# Minibinder variants against a Eubacteriales phosphatidylethanolamine-binding protein

The target is a phosphatidylethanolamine-binding protein from Eubacteriales.

Target sequence: MTIKENTLEITSKSFDNNSFIPKRHTGFGEDISPPFTISGLSKNAASIAIVMDDLDIPFIKAFNHWIIWNIPAVNEIPENIPHGKLVTALGNAKQGIGYGRNQYKGPKQPFFIRNCHRYIFHIYALDCFLNLSPDSKKKDFLTAANGHIIQYGHITGIYKRGN

Starting binder: DPNMTPRERAEREQREIELQVLMTELFELADKLDRREDVPRTVEQMLAVAQRIVEASKGVISERRLRRITRRVEDRIERELAKN

A model of the two together, with the target as the first chain:
């Protein structure tokens, strides 16, 4: 049995699924975005989007850290995606508004919540490019992407404050 | 909640969006406190945001979870105010 047709396999050269995210990808270090490798990408995929959420905030189901869309369909997402609304180095991809404003913002859980958090990177393959302002938030992206998502995958990392 | 009407569900979703905004503000203030930037004003702002979180969270999270968060914020503030 192989991977289901709508499922992407997501890996990262920086961390394994359900393993610790290196400090360099966190607000305790350099705070640069991790790299990703995407397997099983359809020939019908036009663009890639990434949504990063913290799953362990006590009263928010999924606390959005980062959102980027309109990455041209590619198998390799580099680390350290530049800050800004428009990312010309990634085919004019756009970054929206989460905890990071038009930029990646990694783990930096504060003192008043649990120390060990799970961070999920949702990766979507879309059949089009979206006409969506970089002032948009995760909900706006999901609304605009509705009906255009053809494949999905994820990878989850963990970070513990102080180690 | 399976017994929630569509209107009640939409209102809860809006409050959850508001809570993300407020929690983001509190995270940013916690970063300022960690850097010891303008501690008296930062503390005032954290208390104000925490009060807004209390008000926005009615019907979203349990009172027990809310008290745990506010107590931890208050405890950190007391520790920072006690430092020389």
């Amino acid at each position: 049995m192989t991977i289901k047709e709508n499922t992407l396999e997501i890996t990262s050269k920086s961390f394994d699924n359900n393993s610790f995210i290196p400090k360099r990808h966190t607000g305790f270090g350099e705070d640069i975005s991790p790299p990703f490798t995407i397997s099983g990408l359809s020939k019908n995929a036009a663009s890639i989007a990434i949504v990063m959420d913290d799953l362990d905030i006590p009263f928010i189901k999924a606390f959005n850290h980062w959102i980027i869309w309109n990455i041209p369909a590619v198998n390799e997402i580099p680390e350290n995606i530049p800050h800004g609304k428009l990312v010309t180095a990634l085919g004019n991809a756009k970054q929206g508004i989460g905890y990071g404003r038009n930029q990646y913002k990694g783990p930096k859980q504060p003192f008043f919540i649990r120390n060990c958090h799970r961070y999920i990177f949702h990766i979507y393959a879309l059949d089009c490019f979206l006409n969506l302002s970089p002032d948009s938030k995760k909900k706006d992206f999901l609304t605009a992407a509705n009906g255009h998502i053809i494949q999905y995958g994820h990878i989850t990392g963990i970070y513990k404050r102080g180690n | 909640d399976p017994n929630m009407t569509p209107r009640e569900r939409a209102e809860r979703e809006q409050r959850e969006i508001e809570l993300q905004v407020l929690m983001t503000e509190l995270f940013e203030l916690a970063d300022k406190l960690d850097r010891r930037e303008d501690v008296p004003r930062t503390v005032e702002q954290m208390l104000a945001v925490a009060q807004r979180i209390v008000e926005a969270s009615k019907g979203v999270i349990s009172e027990r979870r809310l008290r745990r968060i506010t107590r931890r914020v208050e405890d950190r503030i007391e520790r920072e105010l006690a430092k020389n």

All structures here are computed models of the target with a binder, and the binding outcomes are predicted from them, not measured.

## Helix 1 and the target's loops

The first candidate changes binder Gln20 to Ser and is predicted to bind more weakly than the starting design. From helix 1, Gln20 lies against target Phe63 and hydrogen-bonds to the backbone of target Asn64. With serine, the model finds no reliable placement for the binder, so there are no new contacts to inspect. Serine can form hydrogen bonds too, but it is probably too short to reach that strand.

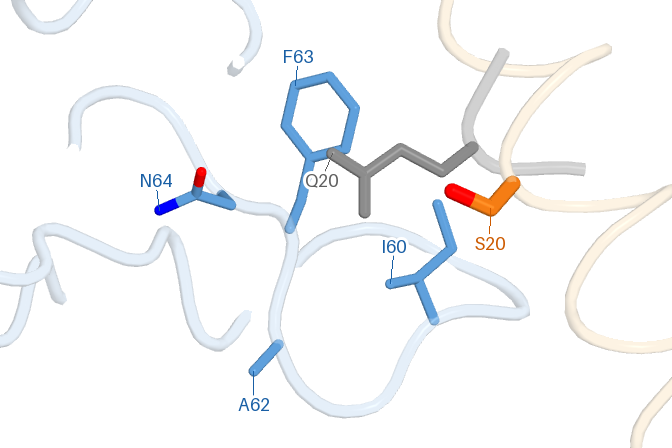
Binder Gln20 to Ser, with the old side chain in gray, the new one in orange, and target Ile60, Ala62, Phe63 and Asn64 in blue. The close-ups each come from a single predicted structure, whose polar contacts are dashed; the text follows the consensus of the predictions, so the two can differ.

Farther along helix 1, the substitution of Asp31 to Gln is computed to be unfavorable. Asp31 forms a salt bridge with target Lys108, and with a neutral amide in its place the binder's position becomes uncertain. Loss of the charge pairing is the likely cause. The starting design remains the running best.

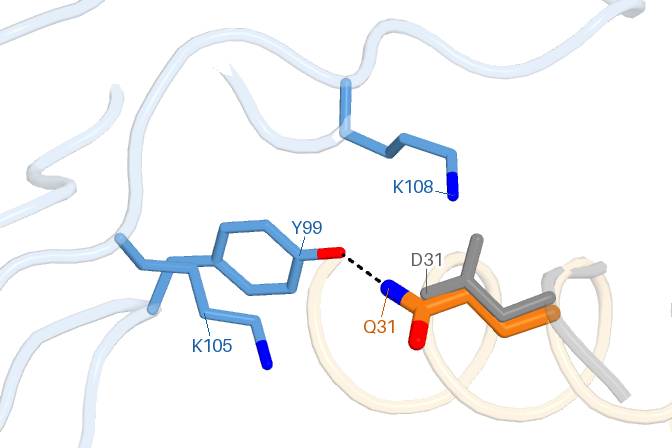
Binder Asp31 to Gln, shown with target Tyr99, Lys105 and Lys108.

With binder Gln20 to Met, the modelled interaction also gets weaker, and again no dependable arrangement emerges. Methionine has roughly the reach of glutamine and could in principle cover target Phe63, but it lacks the amide that bonds to the target's Asn64 backbone. Together with the serine result, this suggests that the position needs both length and a polar tip, and Gln20 stays.

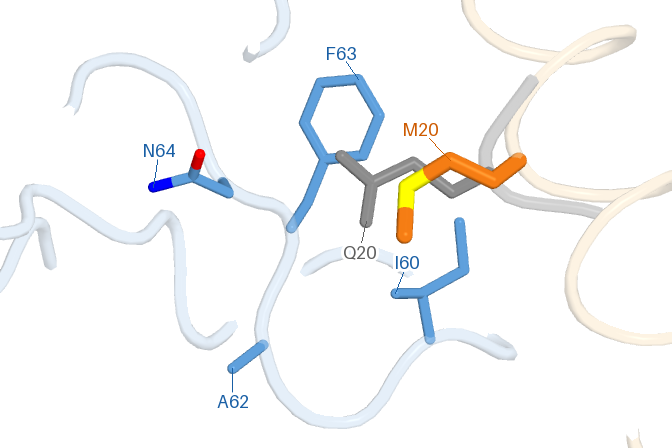
Binder Gln20 to Met beside target Ile60, Ala62, Phe63 and Asn64.

Changing binder Glu16 to Gln makes the modelled interaction stronger. The glutamate, one turn from Gln20, has no lasting contact with the target, whereas glutamine hydrogen-bonds to the backbone at target Phe59 and Lys61. The side chains are nearly the same size, but an amide can donate a hydrogen bond to a backbone carbonyl and a carboxylate cannot, which plausibly explains the gain.

Elsewhere, binder Leu19 picks up target Ile60, while binder Met23, Ala30 and Arg72 lose their packing against target Phe59, Phe111 and Phe112, respectively. This candidate becomes the running best.

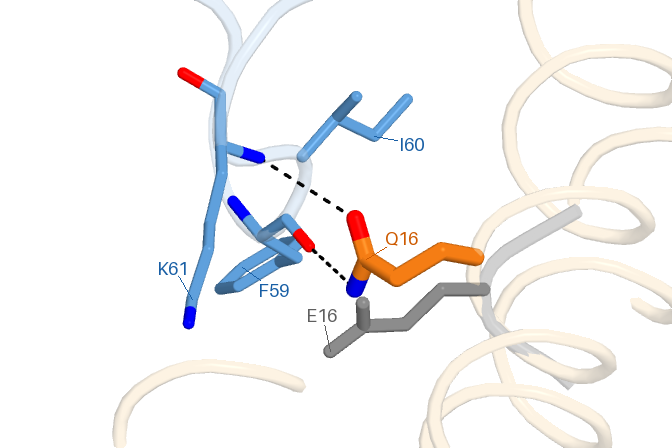
Binder Glu16 to Gln alongside target Phe59, Ile60 and Lys61.

## Around target Phe111 and Phe112

A candidate with Leu26 to Gln in helix 1 is predicted to bind more weakly. Leucine rests on the ring of target Phe112, and the glutamine version cannot be placed on the target with confidence. A polar amide presumably gives up water without finding a good partner on this hydrophobic surface, so Leu26 is retained.

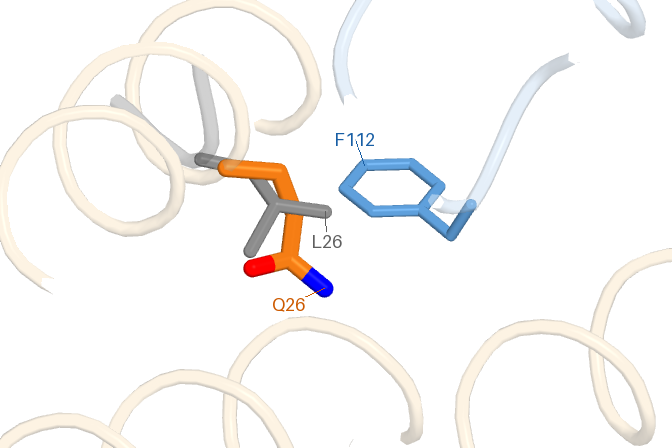
Binder Leu26 to Gln next to target Phe112.

On helix 3, Arg76 to Gly is computed to be favorable and joins the running best. The arginine packs against target Phe111, while glycine only grazes it, so the contacts do not explain the improvement. Removing a bulky charged group beside an aromatic patch might help, but that is a guess, especially as glycine usually destabilizes a helix.

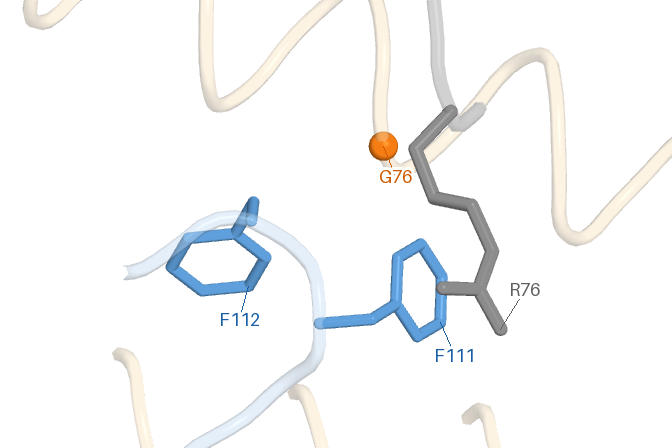
Binder Arg76 to Gly, with target Phe111 and Phe112.

## The helical face across both aromatic loops

The next candidate combines Met23 to Asn with Asp34 to Glu, both in helix 1, and is predicted to bind much more tightly. In the running best, Met23 touches target Ile57, Ile60 and Phe63; the smaller asparagine sits against target Phe59 and Phe63. Asp34 has no consistent partner, but glutamate, one methylene longer, lies against target Phe111 and forms a salt bridge with target Arg161.

The surroundings adjust as well. Binder Gln16 trades its backbone bonds at target Phe59 and Lys61 for bonding at Ala62. Binder Leu26 gains target Phe59 as binder Ile61 loses it, and binder Phe27 gains target Phe112. The new salt bridge is an attractive explanation, but neither substitution is tested alone, so the credit belongs to the pair. Both are carried forward.

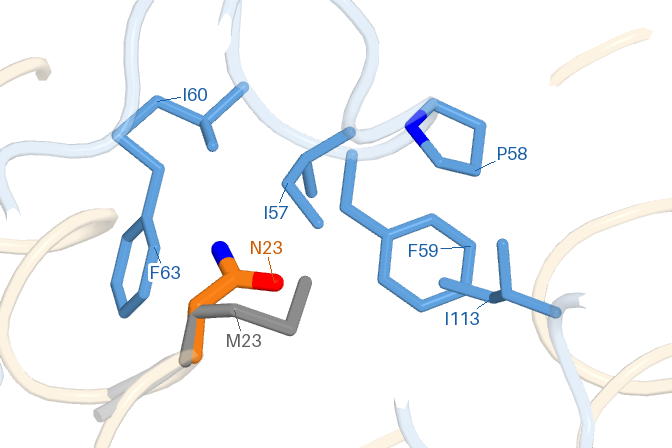
Binder Met23 to Asn among target Ile57, Phe59, Ile60 and Phe63.

Pairing Gln20 to Val in helix 1 with Ile53 to Tyr in helix 2 makes the modelled interaction far weaker. Valine contacts target Ile60 and Phe63 but cannot keep the hydrogen bond to target Asn64. Tyrosine retains the isoleucine's contact with target Phe59 and adds a hydrogen bond to the backbone of target Pro58.

The whole binder shifts, separating its Gln16 from target Ile60 and Ala62, and its Phe27 from target Phe112. Losing the Gln20 amide fits the earlier results at that position, although the bulky tyrosine could contribute too. Neither substitution is kept.

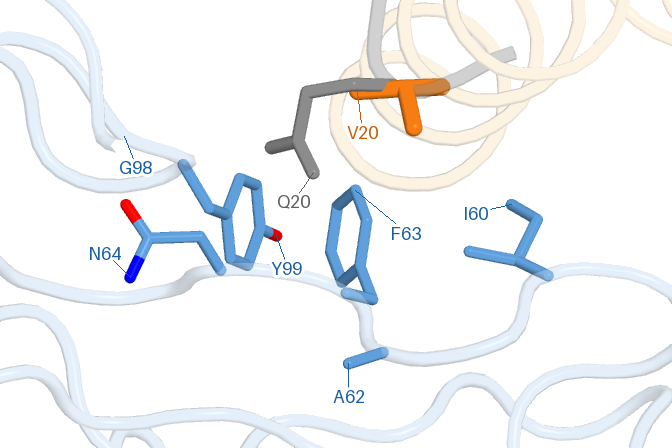
Binder Gln20 to Val, with target Ile60, Phe63, Asn64 and Tyr99.

Arg72 to Glu together with Ile77 to Leu, both on helix 3, leaves predicted binding about the same. Arg72 lies against target Pro58 and Phe112, whereas glutamate only brushes Phe112. Leucine covers target Phe111 as isoleucine does.

Binder Gln16 switches from target Ala62 to Lys61, binder Phe27 gains target Ile113, and binder Leu19 replaces Asn23 and Leu26 against target Phe59. These gains and losses may simply balance, and the running best is unchanged.

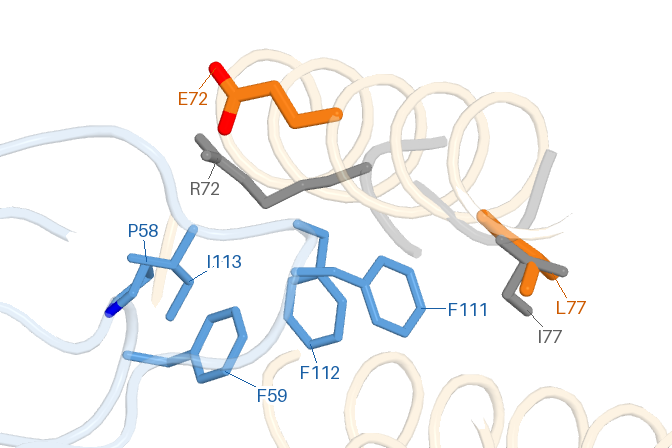
Binder Arg72 to Glu and Ile77 to Leu near target Pro58, Phe111 and Phe112.

## Around target Pro58 and Phe59

The modelled interaction gets stronger with Ile69 to Tyr on helix 3. Isoleucine reaches only target Phe59, while tyrosine spans both Pro58 and Phe59. Aromatic rings often stack well on proline, so broader coverage of this loop is a reasonable explanation.

Binder Leu19 and Ile61 also come into contact with target Phe59 as binder Asn23 and Leu26 leave it, and binder Gln16 moves its backbone bond from target Ala62 to Lys61. Tyr69 becomes part of the running best.

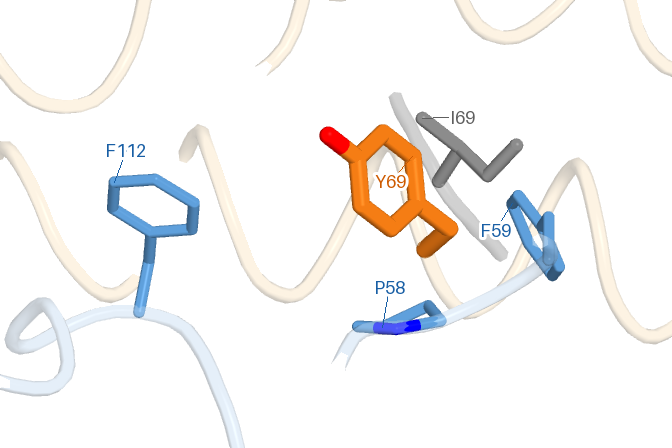
Binder Ile69 to Tyr beside target Pro58, Phe59 and Phe112.

Combining Ser57 to Ala in helix 2 with Tyr69 to Phe in helix 3 is computed to be unfavorable. Each substitution removes a hydroxyl, yet alanine still touches target Phe59 and phenylalanine still covers target Pro58 and Phe59. Binder Gln16 adds a backbone bond to target Phe59 and binder Asn23 gains target Ile60, while binder Gln20 stops packing against target Asn64. These contacts offer no clear cause, nor do they show which hydroxyl matters. Ser57 and Tyr69 stay.

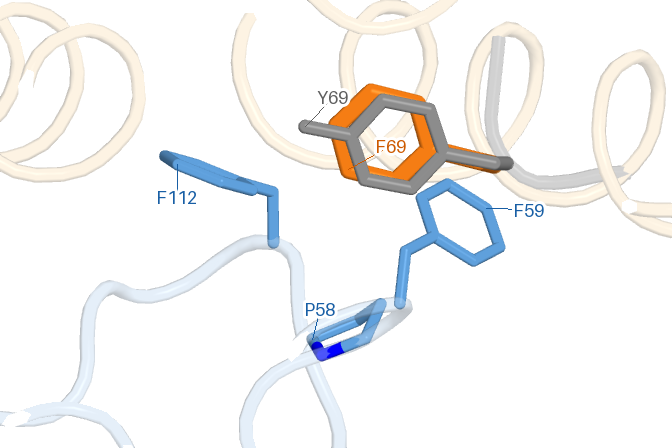
Binder Tyr69 to Phe, shown with target Pro58, Phe59 and Phe112.

## The charged rim and the middle of helix 1

Changing Glu13 to Gln, early in helix 1, makes little difference to predicted binding. A salt bridge with target Lys139 becomes a hydrogen bond to the same residue. A neutral polar partner seems sufficient for this lysine, in contrast to the result at target Lys108. The running best keeps Glu13.

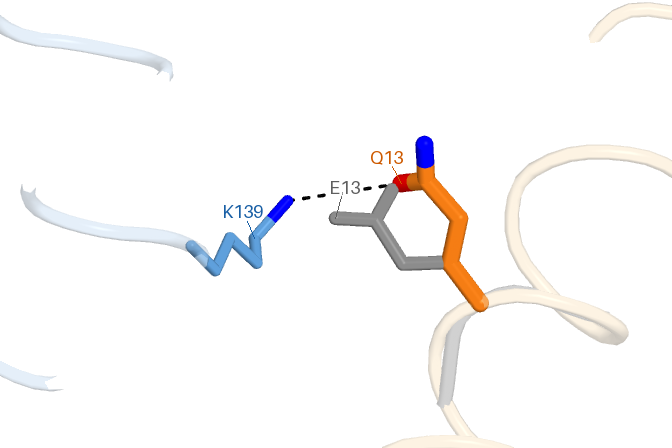
Binder Glu13 to Gln next to target Lys139.

Binder Arg72 to Gln is computed to be roughly neutral and is not adopted. In the running best, this helix 3 arginine only skims target Phe112, Ile113 and Arg114, and glutamine makes slight contact with Phe112 alone. There is apparently little interaction here to lose, consistent with the earlier candidate carrying Glu72.

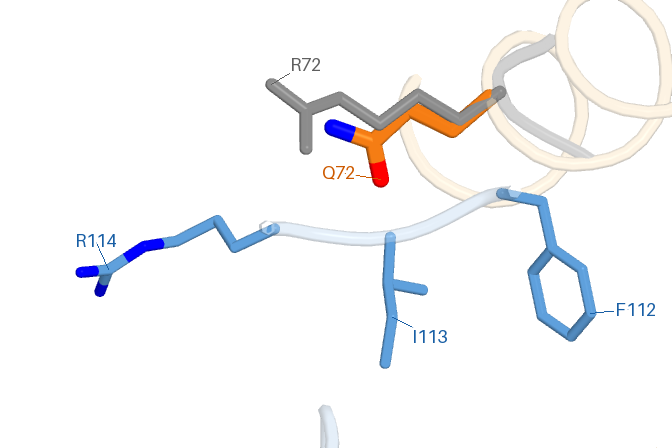
Binder Arg72 to Gln near target Phe112, Ile113 and Arg114.

With Phe27 to Ile and Glu34 to Gln in helix 1, the modelled interaction holds about steady. Phe27 nestles among target Ile57, Phe63, Tyr99, Pro110 and Phe112. Isoleucine gives up Ile57 and Phe112 but adds target Lys108, and binder Asn23 takes over contact with Ile57.

Gln34 still lies on target Phe111, without the salt bridge to target Arg161. That cautions against attributing the earlier large gain to charge alone, although the paired substitutions could mask each other. Neither is carried forward.

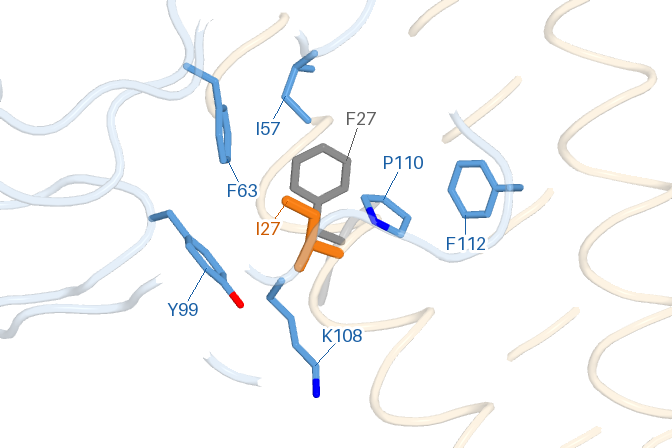
Binder Phe27 to Ile among target Ile57, Phe63, Tyr99, Lys108, Pro110 and Phe112.

Reversing a charge on helix 3, Arg65 to Glu, leaves predicted binding essentially unchanged. Either side chain makes only glancing contact with target Phe59, so the charge probably matters little here. Arg65 remains.

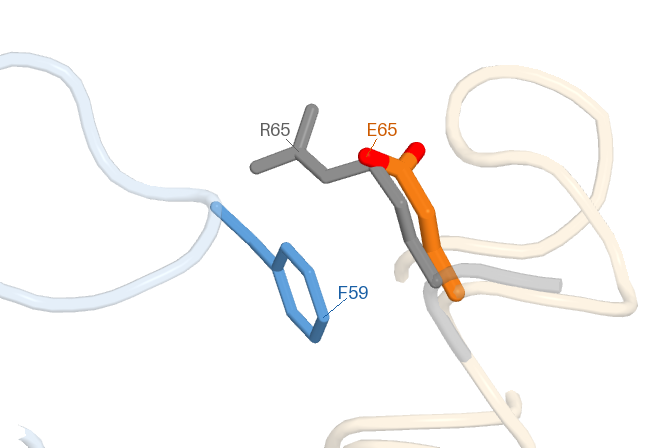
Binder Arg65 to Glu beside target Phe59.

## The interface as a whole

The best design overall carries Glu16 to Gln, Met23 to Asn, Asp34 to Glu, Ile69 to Tyr and Arg76 to Gly. It is predicted to bind much more tightly than the starting design, and its interface is modelled with confidence.

Final binder: DPNMTPRERAEREQRQIELQVLNTELFELADKLERREDVPRTVEQMLAVAQRIVEASKGVISERRLRRYTRRVEDGIERELAKN

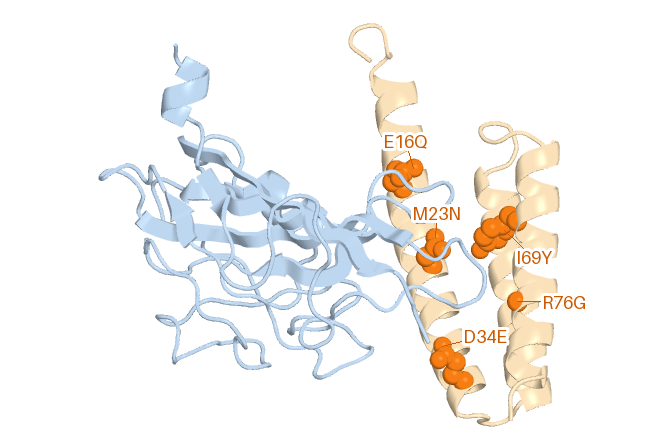
The whole final complex, with the target in pale blue, the binder in pale orange and the side chains that differ from the start as orange spheres.

The predictions favor a binder that covers the target's aromatic loops and hydrogen-bonds to the backbone nearby. Helix 1 supplies the polar anchors: glutamine at 16 and 20 for the target backbone around Lys61 and Asn64, and a carboxylate at 31 for target Lys108. Binder Asn23 and Glu34 are favored as a pair, though the charge at 34 may be dispensable.

For packing, the models favor leucine at binder position 26 against target Phe112 and tyrosine at 69 over target Pro58 and Phe59. A sizeable hydrophobic residue at binder position 27 sits among target Phe63, Tyr99 and Pro110. Binder position 76 does better with glycine than arginine, for unclear reasons, while 13, 65 and 72 tolerate the charge changes tried.

The predictions argue against replacing the binder's Gln20 amide, neutralizing Asp31, making Leu26 polar or leaving an acid at 16. They also disfavor Val20 with Tyr53, and removing the Ser57 and Tyr69 hydroxyls together.